# A nanobody against a Streptomyces single-stranded DNA-binding protein

One glutamate, on a helix of this Streptomyces single-stranded DNA-binding protein, is surrounded by arginine, tyrosine and leucine side chains from our starting nanobody.

Target: MALPTITATGNLAADPELRSTANGTAVATFTVACNDNRKNDRGEWEQVGTTWLRCTAWQQRAELVAEQLTKGDTVTITGRLKQDDYEKDGAKHTAYQVDVIEVARPIRPGGSRRSGAAGRTGLSTSSEPWGGPSAPHTQQPPF

Starting nanobody: DVQLQASGGGSVQAGGSLRLSCVASQNISRFFLLGWYRQVPGSQRERVALIWKGKTYYAGSVEGRFTISRDNAKNSIYLQMNNLKPEDSAVYYCRAGSRSTYWGQGTQVTVSS

The predicted pose of the binder on its target:
């Protein structure tokens, strides 16, 4: 067993995708965006990068992922990391794939957002002191 | 807070058909995943059929014989089971979920040779 195990927290870039293999095994894939945010000299949070993890879950975990996760959800994953190198438009790229061992929603003071009272929560709040704002909607994983 | 009531089980000879029904206490359009599972004593509950985002998924052992469907107006999930075999005998459970998983109480299907 040579592949490293990682733990990472981030947000789903899109809804999970569920499929079946030829043998009927359920497989779910989802991409986790791990944003690298830092306070600048003015004390404002800014995004300085994003690491994209393409996660795969199998069988019953795949069903639970498809059932319980949607775009934007914050998750913590643990799994085996594999680097996948490819070419696109004549340039070399790297993608990171994770074979999921565990996926969870972290317990956070997320209730600080005004959910439920307004019926619509278009507010973007800086409720995560270590994280800063999420990536723009137009940002997409390279793969 | 979500209740699922399964029905339609019974005894049938091999080659026969049954239709299972599952009525939900809430609007089923809210769920991301709907499904039917089955279990024999001493074994793990296994997937029979699912609906996820308008697409259906079947276990290989039932593909071509079983059809899962839904009726949002009746808050119901169905499993049409054709060409039944003795190995299809089990307690059948319906499932629904979007953040949490909810299960029905089960309905017994018995297929005799």
């Amino acid at each position: 067993m040579a592949l490293p195990t990682i733990t990472a927290t981030g947000n789903l870039a899109a809804d999970p995708e569920l499929r079946s293999t030829a043998n009927g095994t359920a497989v779910a894939t989802f991409t986790v965006a791990c944003n690298d945010n830092r306070k600048n000299d003015r004390g404002e949070w800014e995004q300085v990068g994003t690491t994209w993890l393409r996660c795969t879950a199998w069988q019953q975990r795949a069903e639970l992922v498809a059932e319980q996760l949607t775009k934007g959800d914050t998750v913590t994953i643990t799994g085996r990391l594999k680097q996948d190198d490819y070419e696109k438009d004549g340039a070399k790229h790297t993608a990171y794939q994770v074979d999921v061992i565990e996926v969870a929603r972290p317990i956070r003071p997320g209730g600080s957002r005004r959910s439920g009272a307004a019926g619509r929560t278009g507010l973007s709040t800086s409720s995560e002191p270590w994280g800063g704002p999420s990536a723009p909607h137009t940002q997409q994983p390279p793969f | 807070d979500v209740q699922l009531q399964a029905s339609g089980g019974g005894s049938v000879q091999a080659g026969g058909s049954l239709r299972l029904s599952c009525v939900a206490s809430q609007n089923i359009s809210r769920f991301f995943l709907l499904g039917w599972y089955r279990q024999v004593p001493g074994s793990q509950r296994e997937r029979v059929a699912l609906i996820w985002k308008g697409k259906t998924y079947y276990a290989g052992s039932v593909e071509g014989r079983f059809t899962i469907s839904r009726d949002n107006a009746k808050n119901s999930i169905y499993l049409q089971m054709n060409n039944l075999k003795p190995e299809d005998s089990a307690v059948y459970y319906c499932r629904a979920g979007s953040r949490s998983t909810y299960w029905g109480q089960g309905t017994q299907v018995t297929v005799s040779s």

Every structure and binding effect here is computed, not measured. Numbering runs sequentially along each chain, without an antibody scheme. Each step mutates the working design, our best nanobody so far.

## CDR2 and its neighbours

What's the verdict on leucine in place of Trp52, in CDR2, with glutamine in place of Ser98, in CDR3?

Prediction: unfavourable, with much weaker binding. Trp52 lies against target Pro16, Glu17, Leu18 and Ala66, hydrogen-bonding to the Ala66 backbone, while Ser98 only grazes target Glu67. Leucine cannot make that bond, but the variant has no reliable placement, and neither mutation can be blamed alone.

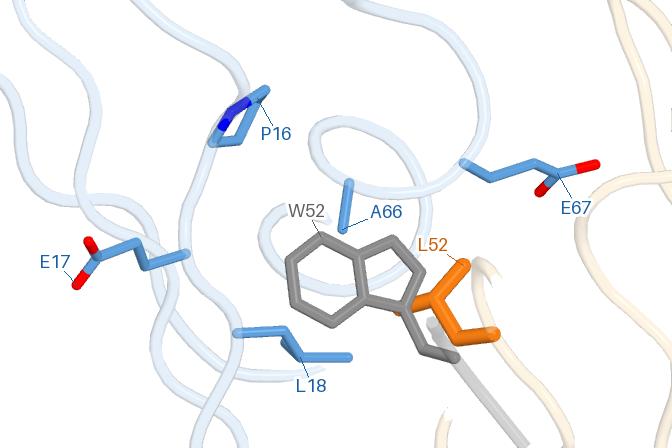
Leucine in place of Trp52 near target Pro16, Leu18 and Ala66, with the old side chain gray, the new orange and target residues blue. The close-ups each come from a single predicted structure, whose polar contacts are dashed; the discussion ignores those that don't recur across predictions.

Is the interaction likely to be reinforced by tryptophan in place of Lys53, in CDR2?

Prediction: no, severely undermined. Lys53 forms a salt bridge with target Asp15. A bulky, neutral ring cannot replace that charge, which may explain why no convincing complex emerges.

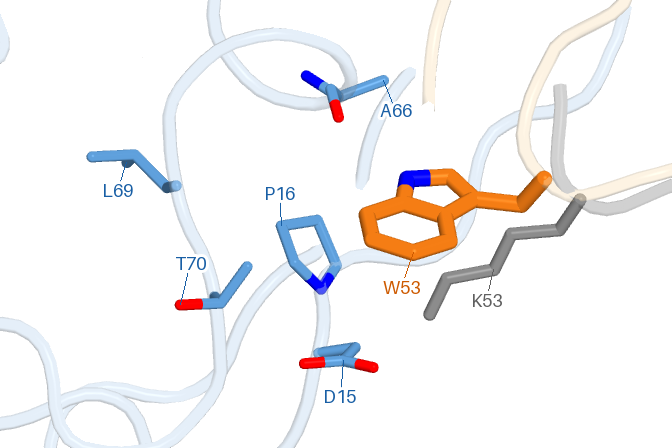
Tryptophan in place of Lys53, overlaid on the earlier pose near target Asp15 and Thr70.

Is affinity gained or lost with tyrosine in place of Leu50, also in CDR2?

Prediction: likely lost. Leu50 rests against target Glu63, our surrounded glutamate. A larger ring might crowd it, though the variant's position is uncertain.

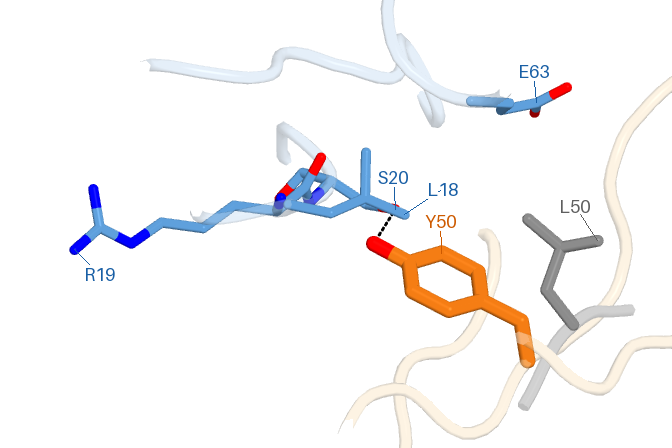
Tyrosine in place of Leu50, near target Leu18 and Glu63.

Does histidine in place of Leu33, in CDR1, improve binding?

Prediction: no, it makes binding far worse. Leu33 nestles against target Glu63 and Glu67, whose side chains have nonpolar stems. A flat, polar ring may suit these poorly, and the variant finds no dependable fit.

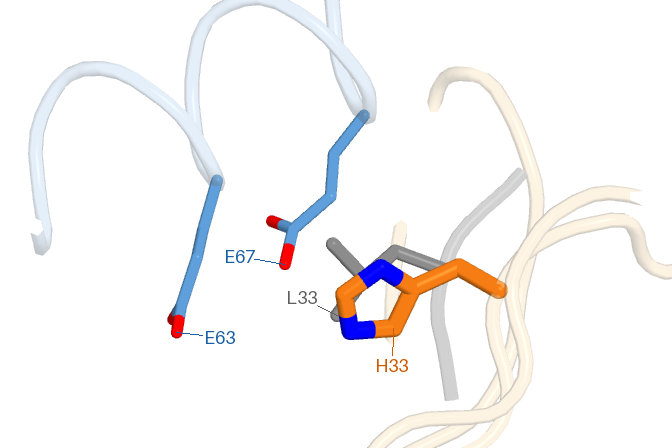
Histidine in place of Leu33, beside target Glu63 and Glu67.

## CDR3 and CDR1 along the helix

What's the verdict on leucine in place of Arg99, in CDR3?

Prediction: strongly unfavourable. Arg99 pairs with target Asp73, hydrogen-bonds to the target's Gln68 backbone, and touches its Arg105 despite their like charges. Leucine removes that repulsion but also both polar links, perhaps why its docking is unresolved.

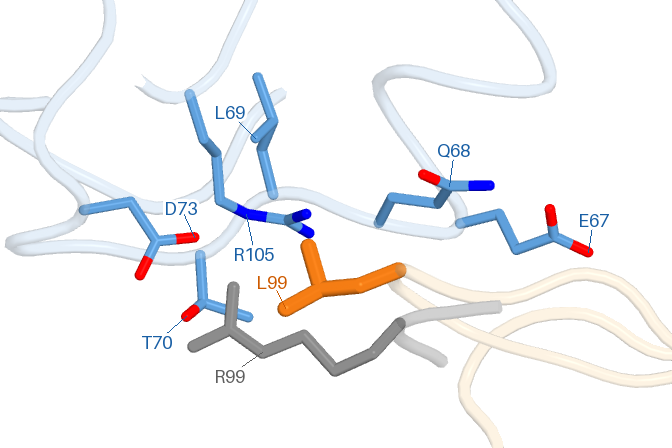
Leucine in place of Arg99, overlaid on the earlier pose near target Gln68, Asp73 and Arg105.

Is the interaction likely to be reinforced by asparagine in place of Phe32, in CDR1, with valine in place of Ser98?

Prediction: no, greatly undermined. Phe32 covers target Glu67 and Thr70, and small, polar asparagine offers less surface. Without a trustworthy complex, we cannot separate that loss from valine's effect.

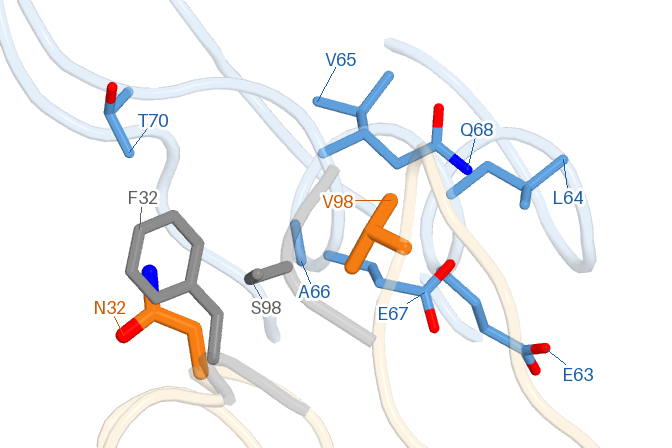
Asparagine in place of Phe32 and valine in place of Ser98, overlaid on the earlier pose near target Glu67 and Thr70.

Is affinity gained or lost with leucine in place of Ser98 alone?

Prediction: likely lost, by a wide margin. Serine scarcely reaches target Glu67 and the variant cannot be placed reliably, so the contacts leave this unexplained.

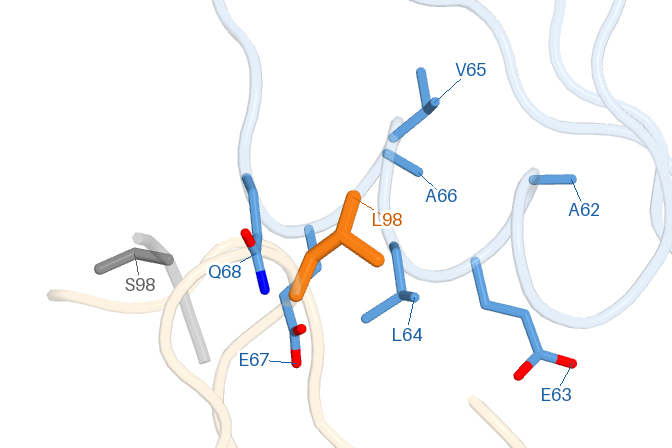
Leucine in place of Ser98, overlaid on the earlier pose near target Glu67 and Gln68.

Does glutamine in place of Arg95, in CDR3, improve binding?

Prediction: no, binding is far worse. Arg95 forms salt bridges with target Glu63 and Glu67. Shorter, neutral glutamine can form neither, plausibly why no clear binding mode remains.

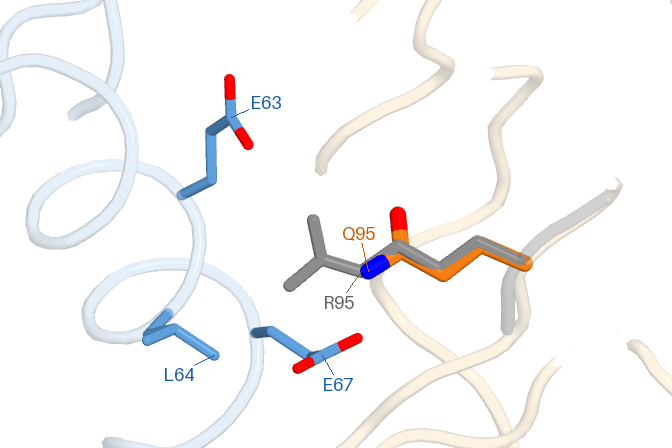
Glutamine in place of Arg95, overlaid on the earlier pose near target Glu63 and Glu67.

What's the verdict on phenylalanine in place of Leu33?

Prediction: unfavourable, with much weaker binding. The side chain stays hydrophobic, yet no credible fit results. Since histidine also fails, the space beside target Glu63 and Glu67 may suit leucine's shape better than a ring.

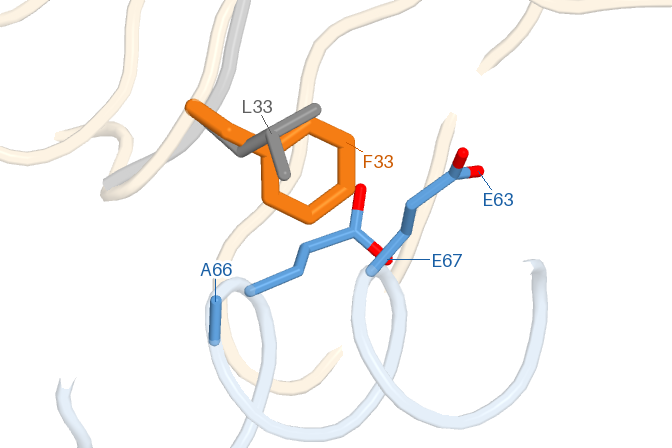
Phenylalanine in place of Leu33, overlaid on the earlier pose near target Glu63 and Glu67.

Is the interaction likely to be reinforced by aspartate in place of Arg99?

Prediction: no, badly undermined. Reversing the charge could turn attraction to target Asp73 into repulsion, although the new geometry is uncertain. The starting nanobody is still our working design.

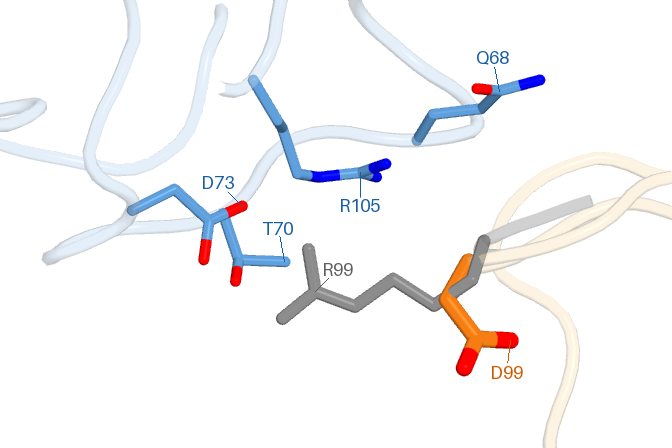
Aspartate in place of Arg99, overlaid on the earlier pose near target Asp73 and Arg105.

## Around the end of the helix

Is affinity gained or lost with histidine in place of Trp52 and serine in place of Arg99?

Prediction: likely gained, and both mutations enter the working design. His52 keeps the packing and backbone hydrogen bond at target Ala66, having a ring NH as tryptophan does, but loses the packing on Pro16, Glu17 and Leu18. Ser99 merely brushes target Gln68, giving up arginine's polar links and escaping the charge of target Arg105. Elsewhere, binder Leu50 leaves target Glu63, and binder Thr101 loses its hydrogen bond to target Gln68.

Fewer contacts can therefore accompany a better design. Relieved repulsion might contribute, but leucine and aspartate at 99 remove the positive charge too, and neither new mutation is tested alone.

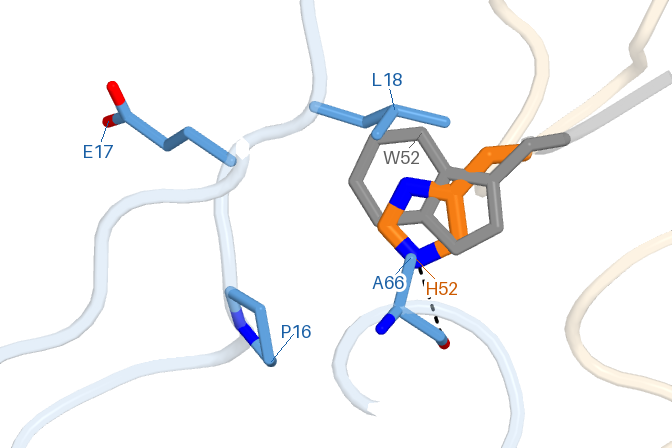
Histidine in place of Trp52, near target Pro16, Leu18 and Ala66.

Does tyrosine in place of Ser98 improve binding?

Prediction: no, it's roughly neutral, so serine stays. Both skim target Glu67 and Gln68, and tyrosine also grazes target Arg114. Bulk alone seems a poor explanation for leucine's earlier failure here, though the working design has since changed.

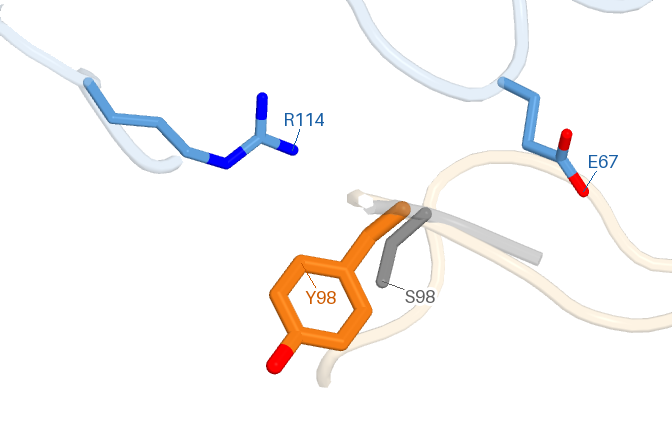
Tyrosine in place of Ser98, near target Glu67 and Arg114.

What's the verdict on proline in place of Arg95?

Prediction: strongly unfavourable, so arginine stays. Proline cannot bridge target Glu63 and Glu67 and may distort the backbone, and the complex is poorly defined. Together with glutamine's result, this suggests that arginine's charge and reach matter.

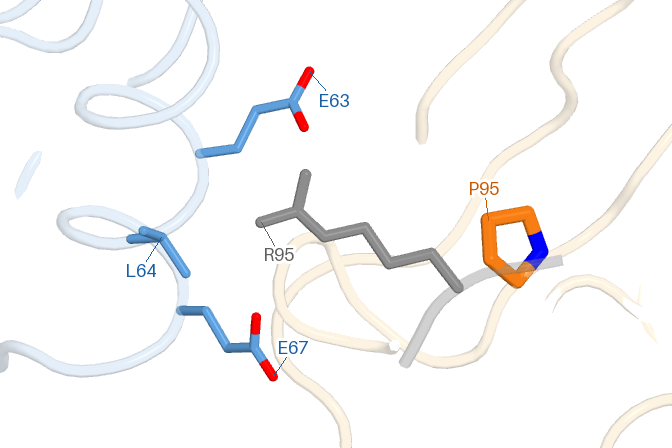
Proline in place of Arg95, near target Glu63 and Glu67.

## The CDR2 and CDR3 flanks

Is the interaction likely to be reinforced by arginine in place of Lys53?

Prediction: yes, likely reinforced, and Arg53 joins the working design. It preserves the packing and salt bridge with target Asp15 and adds a hydrogen bond to target Thr70, probably because its broad, charged tip can serve both partners. The backbone of binder Thr101 also gains a hydrogen bond to target Glu67.

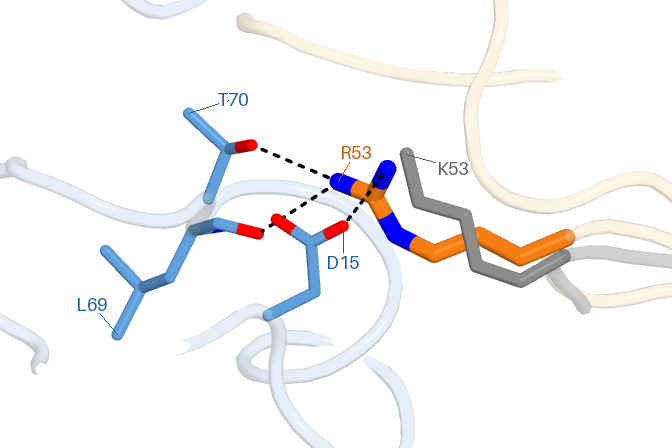
Arginine in place of Lys53, near target Asp15 and Thr70.

Is affinity gained or lost with serine in place of Thr101, in CDR3?

Prediction: likely lost, so threonine remains. Serine keeps the side-chain hydrogen bond to target Glu67 but loses the packing and the backbone bond. Threonine's extra methyl group apparently helps seat the residue.

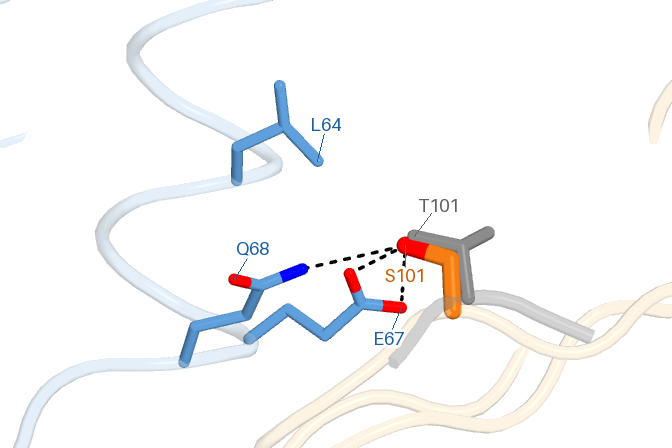
Serine in place of Thr101, near target Glu67 and Gln68.

Does threonine in place of Ser99 improve binding?

Prediction: no, it's about neutral, and we keep serine. Either residue hardly meets target Gln68. Binder Thr101 exchanges its backbone bond to target Glu67 for a hydrogen bond to Gln68, seemingly an even trade.

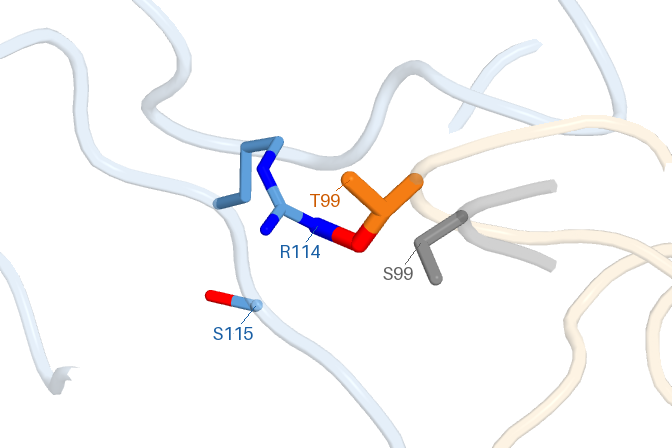
Threonine in place of Ser99, with target Arg114 and Ser115.

What's the verdict on isoleucine in place of Tyr57, in CDR2?

Prediction: favourable, with improved binding, and we keep it. Tyrosine hydrogen-bonds to the backbone of target Leu18 and leans on Leu18 and Arg19. Isoleucine gives up the bond but extends the packing to target Ser20. Its fit along this strand may outweigh the lost bond.

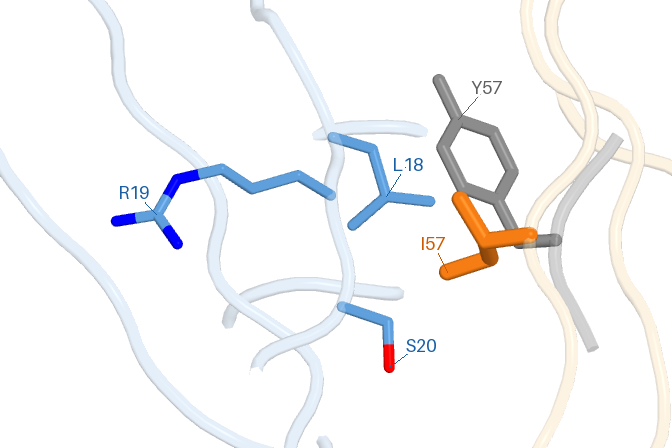
Isoleucine in place of Tyr57, beside target Leu18, Arg19 and Ser20.

## The whole interface

The best design carries His52, Arg53, Ile57 and Ser99, and is predicted to bind far better than the start, with a confidently modelled interface.

Final nanobody: DVQLQASGGGSVQAGGSLRLSCVASQNISRFFLLGWYRQVPGSQRERVALIHRGKTIYAGSVEGRFTISRDNAKNSIYLQMNNLKPEDSAVYYCRAGSSSTYWGQGTQVTVSS

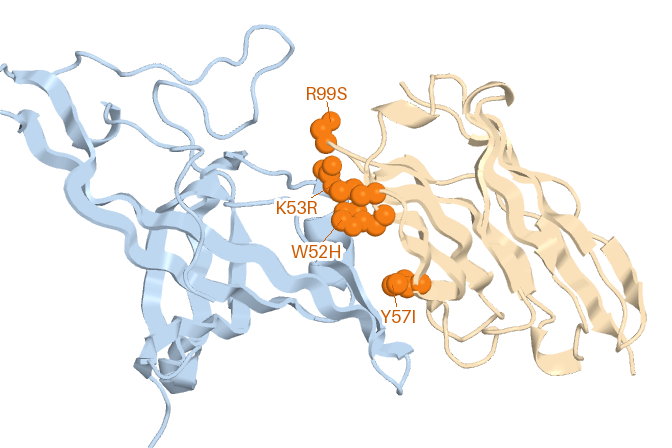
The final complex, with the target pale blue, the binder pale orange and side chains that differ from the start as orange spheres.

So what does this target want? At its helix glutamates, Glu63 and Glu67, the predictions favour a long, positive side chain bridging both, binder Arg95, supported by aliphatic Leu33 and by Thr101 with its hydroxyl and methyl. Binder Phe32 adds packing on Glu67, and framework Tyr37 and Arg47 make polar links to Glu63, though no step isolates these three.

In CDR2, the predictions favour arginine at 53 to join target Asp15 and Thr70, a branched hydrophobic residue at 57 along the target strand, and probably a hydrogen-bonding ring at 52 facing target Ala66. Binder positions 98 and 99 end up making little contact, and serine serves at both.

They disfavour rings at binder positions 33 and 50, losing the positive charge at 53 or 95, leucine at 98 or 99, aspartate at 99, and trimming Thr101 to serine.